The surface covered by the binder, on a DUF1871 domain-containing protein from Bacillaceae, was formed by two stretches of the target chain, each part helix and part loop. The binder was an 87-residue minibinder.

Target sequence: MEGSSSVSMQRKKEIVNKIINDWDPMGLIAMGAREDRYIVEIEQIVDGLYQTDTVDEFAARIKLCLDYSFSTDFSSITCLQVAVLIWEEVNE

Starting binder sequence: SEVREFLAIFERLAAASKGPILKSLIEQAASAVRKYLAGAGARELKKALADVWNKLRELRGSFPESEEPHFEEFKEAILDLFDVLSQ

Co-folded model of the target and the binder:
């Protein structure tokens, strides 16, 4: 299963990058920031794919990452919605 | 030392800004950086920067045209500082 479902690290980065930038959780891109402003968070979220066993756990990891990076209390519901989008695309 | 570069940027922008609202926000960011350089934790600095950022988002479009270059440079500096603090 892991071998047949192995999406490359690069492909996972592409998936997460697209979804996080589309979400734009701090409004950075909407305010005119470059598309690479979430790169640190994206790398941490990709690591979270390898460190979690369930989508619920992954959602908590996304929230932890963003709360830490921006010292902000991000919506758990929104983080779960985003986690589901990533998880489904990565683990098809 | 990277963080000290941002203090210099914020102090210059605060001195150049003529609008009291934008100037006050820049001074808030500079004050938070000074506390950090004096030994406060990174969490406190990040919190202050997030508060300033959210106020900038609320006030986008409310600044006079003459302040637009200062607003843009301040915005970019906050974003760069977040990157530095995020490791």
């Amino acid at each position: 299963m892991e071998g047949s479902s192995s999406v490359s690290m690069q492909r996972k980065k592409e998936i997460v990058n697209k979804i996080i930038n589309d979400w734009d959780p701090m409004g950075l891109i909407a305010m005119g920031a470059r598309e690479d402003r979430y790169i640190v968070e994206i790398e941490q979220i990709v690591d979270g794919l390898y460190q979690t066993d369930t989508v619920d756990e992954f959602a908590a990891r996304i929230k932890l990452c963003l709360d830490y990076s921006f010292s902000t209390d991000f919506s758990s519901i929104t983080c779960l919605q985003v986690a589901v989008l990533i998880w489904e695309e990565v683990n098809e | 030392s990277e963080v000290r570069e941002f203090l210099a940027i914020f102090e210059r922008l605060a001195a150049a800004s003529k609008g009291p609202i934008l100037k006050s926000l820049i001074e808030q960011a500079a004050s938070a950086v000074r506390k950090y350089l004096a030994g406060a934790g990174a969490r406190e600095l990040k919190k202050a920067l997030a508060d300033v950022w959210n106020k900038l988002r609320e006030l986008r479009g409310s600044f006079p045209e003459s302040e637009e270059p200062h607003f843009e440079e301040f915005k970019e500096a906050i974003l760069d500082l977040f990157d530095v603090l995020s490791q």

On the target, the first stretch ran from M26 to E41 and the second from Y68 to T72. In each round, one mutation was made in the template, meaning the best binder design up to that point, and the variant was compared with it. All structures and effects on binding described here were computed, and none was measured.

## Round 1: L79A

L79A shortened a leucine in helix 4 of the binder. The starting design could not be placed reliably on the target, so L79 had no assignable partners. Predicted binding was reduced. The variant's placement was also uncertain, leaving no contacts to explain the result.

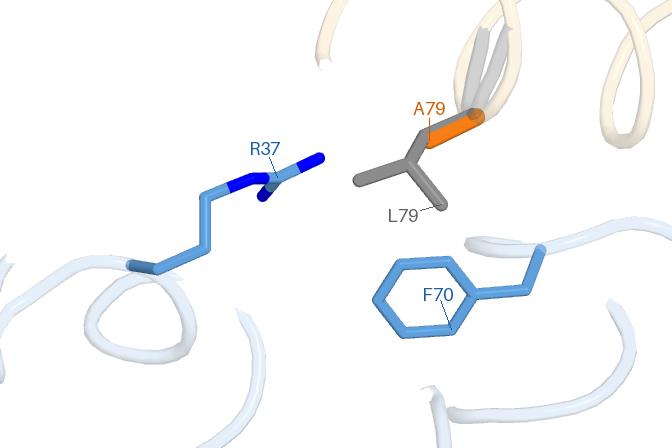
L79A near target R37 and F70, with the old binder laid onto the new pose, the old side chain in gray, the new one in orange and target residues in blue. Dashes in these pictures mark polar contacts in a single prediction; the description keeps to bonds found in a majority of the models.

## Round 2: K46R

K46R exchanged one positive side chain for another in binder helix 3, where the lysine's contacts were unknown. The calculation disfavored the mutation. No dependable binding mode emerged, and it remained unclear why the broader guanidinium group was less suitable than an amine.

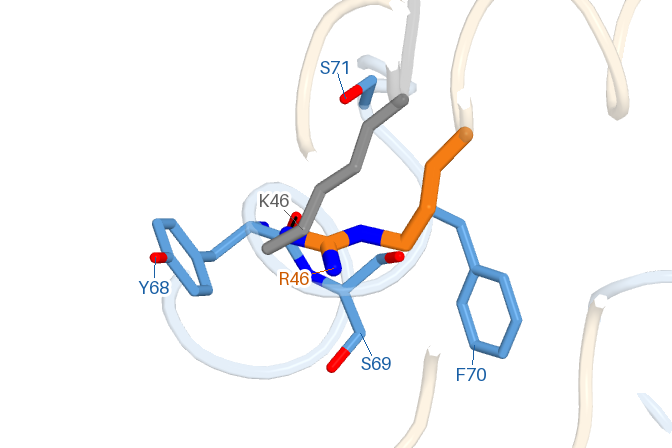
K46R beside target Y68, S69, F70 and S71.

## Round 3: R60D

R60D replaced a binder loop arginine, whose partners were likewise undefined, with a short acidic residue. Predicted affinity was lower, and the complex remained unresolved. Either the reversed charge or the shorter reach might have been responsible.

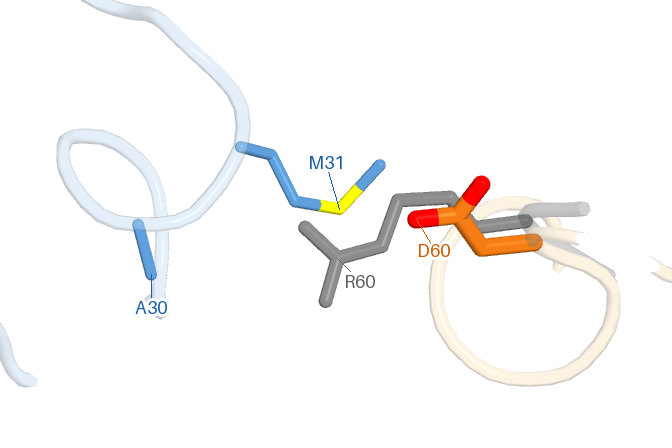
R60D with target A30 and M31.

## Round 4: L56E

L56E put a carboxylate in place of a helix 3 leucine with no established target contact. This mutation was expected to hurt binding. The variant had no trustworthy position on the target, so any cost of losing hydrophobic packing was conjecture. The starting design remained the template.

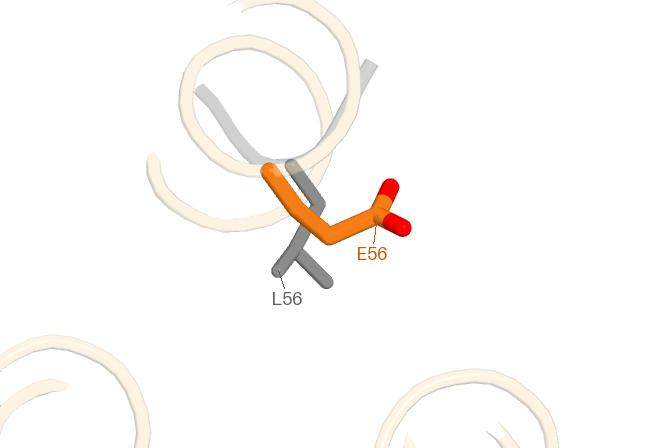
L56E, with the old binder laid onto the new pose and no target residue close enough to be drawn.

## Round 5: A50T

A50T added a hydroxyl and a methyl group to a helix 3 alanine, for which no contacts could be assigned. Predicted binding was greatly improved, and the variant became the template.

The binder now adopted a well-defined position, with T50 resting against target M26 and T72 and hydrogen bonding to the backbone of target F70. Threonine probably suited this site because it supplied both nonpolar surface and a hydrogen-bonding group in a small volume, linking the two stretches of the target.

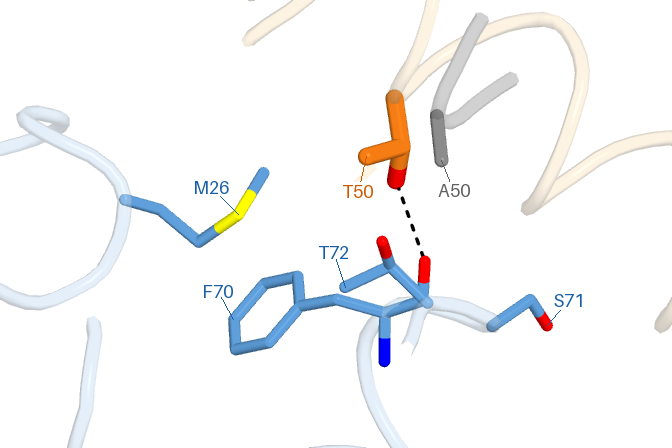
A50T among target M26, F70, S71 and T72.

## Round 6: L56T

L56T introduced a smaller, more polar residue where the binder's leucine only grazed target M31. The calculation strongly disfavored it, and the binder could no longer be placed with confidence. So marginal a contact did not explain the loss. Since glutamate had also fared poorly here, leucine may have supported the binder's own fold through hydrophobic packing.

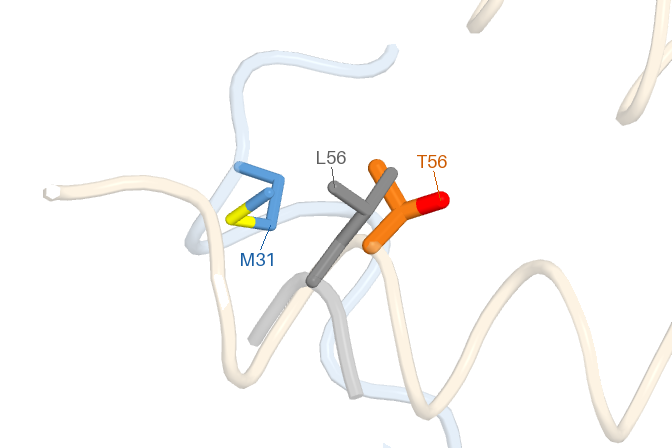
L56T near target M31.

## Round 7: L79K

L79K placed a positive charge in helix 4. In the template, L79 lay against target L28, A33 and R37, and its backbone formed a hydrogen bond to R37. Predicted affinity was much lower, and the variant lacked a settled binding mode. Lysine probably fitted the nonpolar patch less well than branched leucine, while bringing a like charge close to the target arginine.

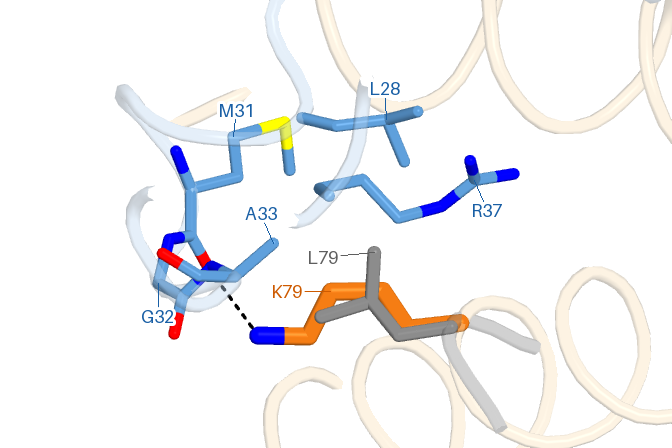
L79K with target L28, M31, G32, A33 and R37.

## Round 8: R57W

R57W substituted a bulky aromatic residue for a helix 3 arginine that hydrogen bonded to the backbone of target M26 and lay along M26, G27 and M31. The mutation was predicted to be very harmful.

The tryptophan touched target G27, A30 and M31 but made no bond to M26. Hydrogen bonds also disappeared between binder R43 and target S71, binder R60 and target A30, and binder L79 and target R37. These scattered losses suggested that accommodating the rigid ring had shifted the binder.

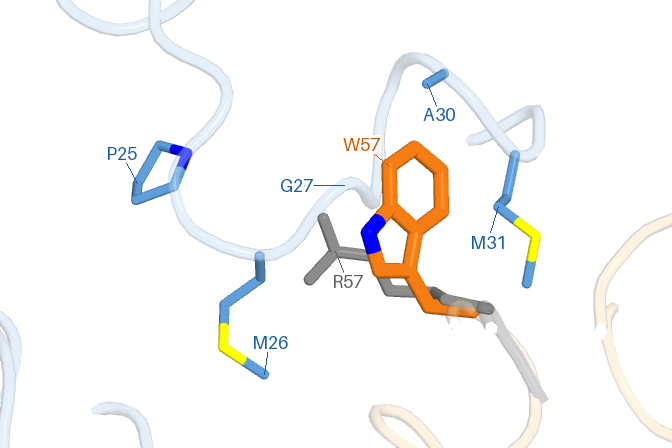
R57W beside target P25, M26, G27, A30 and M31.

## Round 9: T50N

T50N put an amide in place of the threonine that contacted target M26 and T72 and bonded to the F70 backbone. Predicted binding was sharply reduced, and the arrangement of the complex became uncertain, as it had been with alanine. Hydrogen-bonding capacity alone thus appeared insufficient: asparagine lacked threonine's methyl group and held its polar atoms farther from the helix.

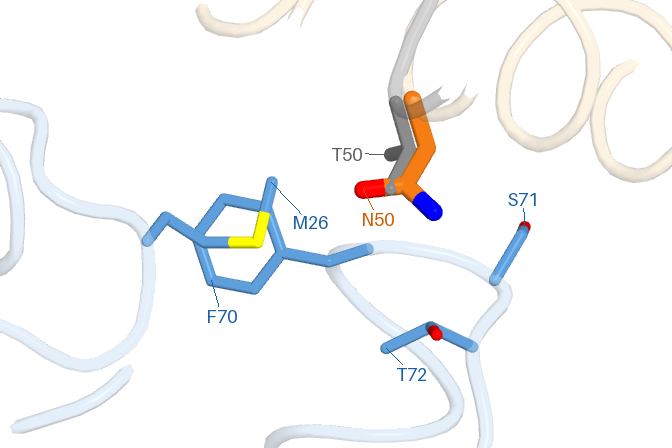
T50N among target M26, F70, S71 and T72.

## Round 10: W53E

W53E replaced a helix 3 tryptophan that covered target L28 and M31 and hydrogen bonded to the backbone of target M26. The change was expected to hurt severely, and no reliable complex was obtained. The indole had probably served both as a broad hydrophobic face and as a hydrogen-bond donor, and a glutamate carboxylate could fill neither role.

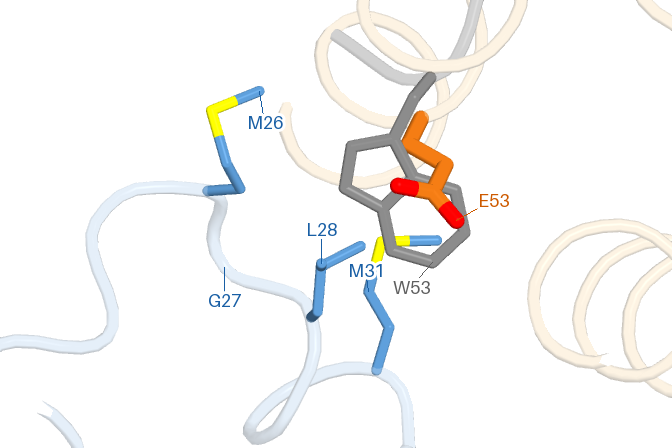
W53E with target M26, G27, L28 and M31.

## Round 11: L79V

L79V kept a branched hydrophobic residue but shortened the side chain that reached target L28, A33 and R37. Predicted affinity was lower. Valine retained only the contact with A33, and the backbone hydrogen bond to R37 was absent. Together with the alanine and lysine variants, this suggested that the position needed both the reach and the nonpolar character of leucine.

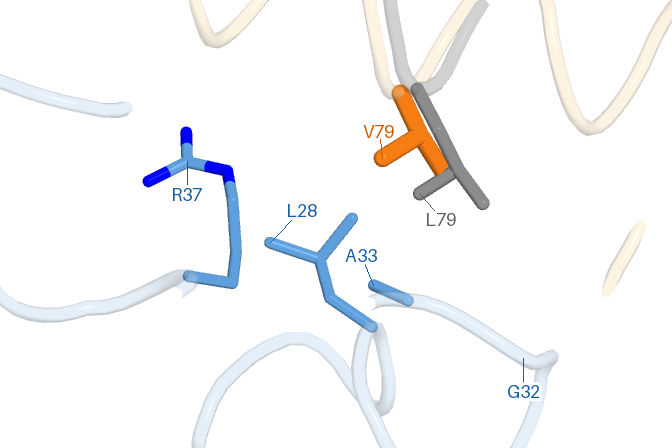
L79V near target L28, G32, A33 and R37.

## Round 12: R57M

R57M offered a flexible, uncharged substitute for the arginine that bonded to the target M26 backbone and touched M26, G27 and M31. It was heavily disfavored by the calculation, and its contacts could not be defined. Methionine could mimic the aliphatic stem of arginine but not its hydrogen-bond donors, which pointed, as the tryptophan variant had, to a role for the guanidinium group.

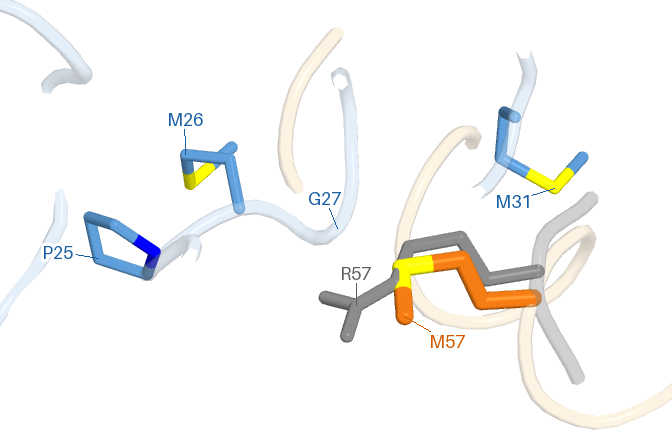
R57M beside target P25, M26, G27 and M31.

## Round 13: D83Y

D83Y exchanged a helix 4 aspartate for tyrosine. The aspartate formed salt bridges with target R34 and R37 and also rested against R37. Predicted affinity was much higher, and the template became A50T+D83Y.

Y83 gave up the salt bridges and instead met target V40. Covering this hydrophobic side chain with a ring may have been worth more than the ion pairs, which often contribute little when exposed to water.

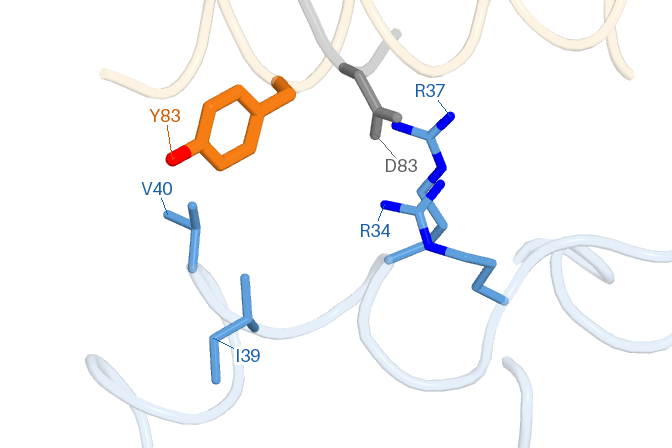
D83Y with target R34, R37, I39 and V40.

## Round 14: R60F

R60F placed a phenyl ring in the binder loop, where arginine hydrogen bonded to the backbone of target A30 and leaned on M31. Predicted binding was greatly reduced. Phenylalanine kept the M31 contact but lost the hydrogen bond. Neither its side chain nor that of the earlier aspartate could donate to a backbone carbonyl, so a long donor was probably what this position required.

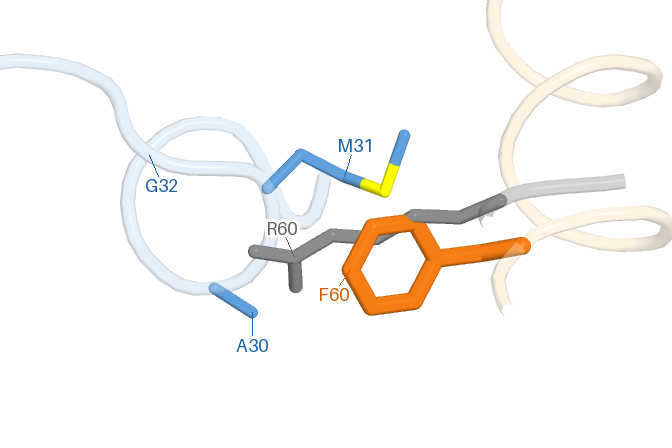
R60F near target A30, M31 and G32.

## Round 15: R57M

R57M was made again, now in the template carrying Y83, where R57 still bonded to the target M26 backbone and contacted M26 and M31. The mutation was predicted to be highly harmful, and it left the binder without a credible placement. The gain in helix 4 had apparently not made this arginine dispensable.

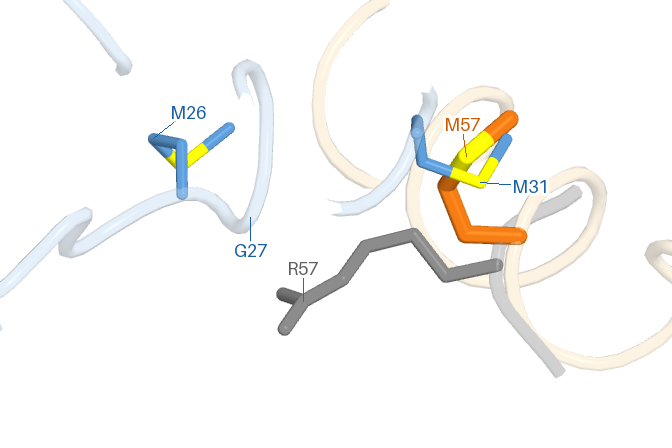
R57M with target M26, G27 and M31, the variant laid onto the earlier design's pose.

## Round 16: S86N

S86N lengthened a polar residue near the end of helix 4, where serine touched target V40. The calculation favored the mutation, which was carried forward to give the template A50T+D83Y+S86N.

N86 lay against target S69 and hydrogen bonded to its backbone, while binder L79 lost its contact with target A33. The longer amide probably reached a backbone partner that serine could not, outweighing the lost packing.

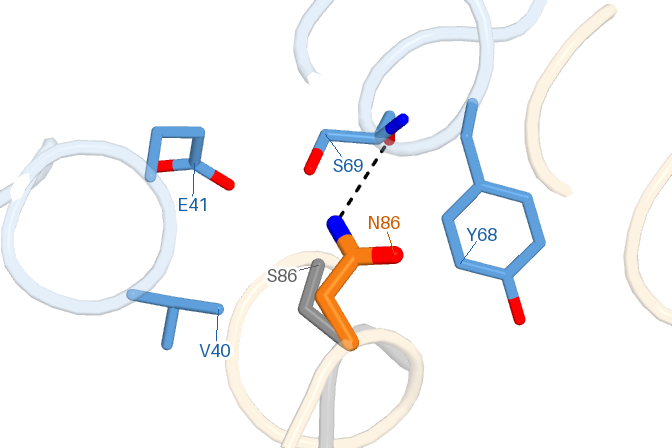
S86N among target V40, E41, Y68 and S69.

## Round 17: E76K

E76K reversed the charge of a helix 4 glutamate that formed a salt bridge with target R37. It was expected to hurt binding substantially, and the template was kept.

K76 found no stable partner on the target. Binder L79 regained target A33 and made a backbone hydrogen bond to R37, and binder N86 bonded to target E41, but the packing of L79 against R37 and of Y83 against V40 was lost. Replacing attraction to R37 with repulsion had probably unsettled helix 4 on the target.

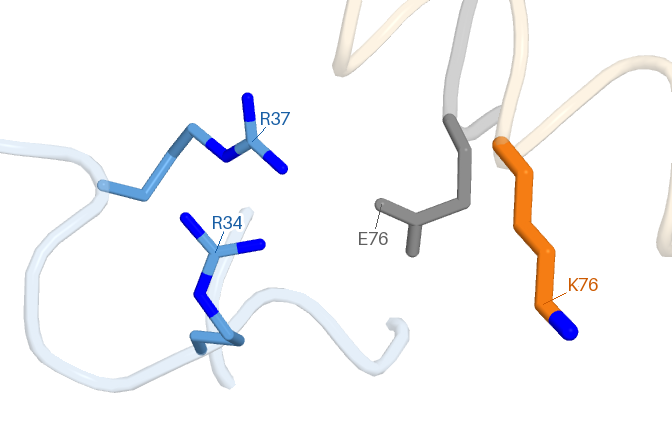
E76K beside target R34 and R37.

## What the target wanted from a binder

The best design overall was A50T+D83Y+S86N, which had a confidently modelled interface and far better predicted binding than the start.

Final binder sequence: SEVREFLAIFERLAAASKGPILKSLIEQAASAVRKYLAGAGARELKKALTDVWNKLRELRGSFPESEEPHFEEFKEAILDLFYVLNQ

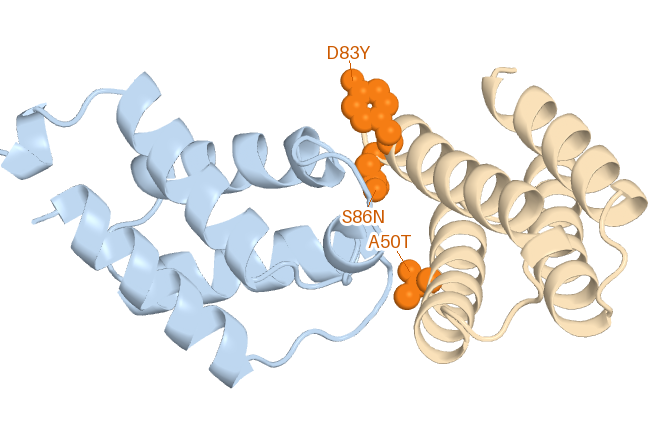
The whole final complex, with the target in pale blue, the binder in pale orange and the side chains that differ from the start as orange spheres.

Along binder helix 3 and the following loop, the predictions favored side chains that combined packing with a hydrogen bond to the target backbone. These were a compact threonine at position 50, bonded to F70, a tryptophan at 53 and an arginine at 57, both bonded to M26, and an arginine at 60, bonded to A30. W53, R57 and R60 all gathered around target M31.

On binder helix 4, the calculation preferred an acidic residue at 76 facing target R37, leucine at 79 against L28 and R37, tyrosine at 83 over V40, and asparagine at 86 reaching S69. Binder K46 bonded to the backbone of target Y68, although lysine was compared with arginine only in the starting design. Binder R43, F71, K75, D80 and F82 also contacted the target, but their preferences were not tested.

The predictions argued against replacing the binder's hydrogen-bond donors at 53, 57 and 60 with the acidic or hydrophobic residues tried, using alanine or asparagine at 50, shortening L79, or placing lysine at 76 or 79 near target R37. They also disfavored polar replacements for L56, despite its marginal contact with the target. Salt bridges had to be judged individually, since predicted binding suffered when E76 became lysine but improved when D83 traded its ion pairs for aromatic packing.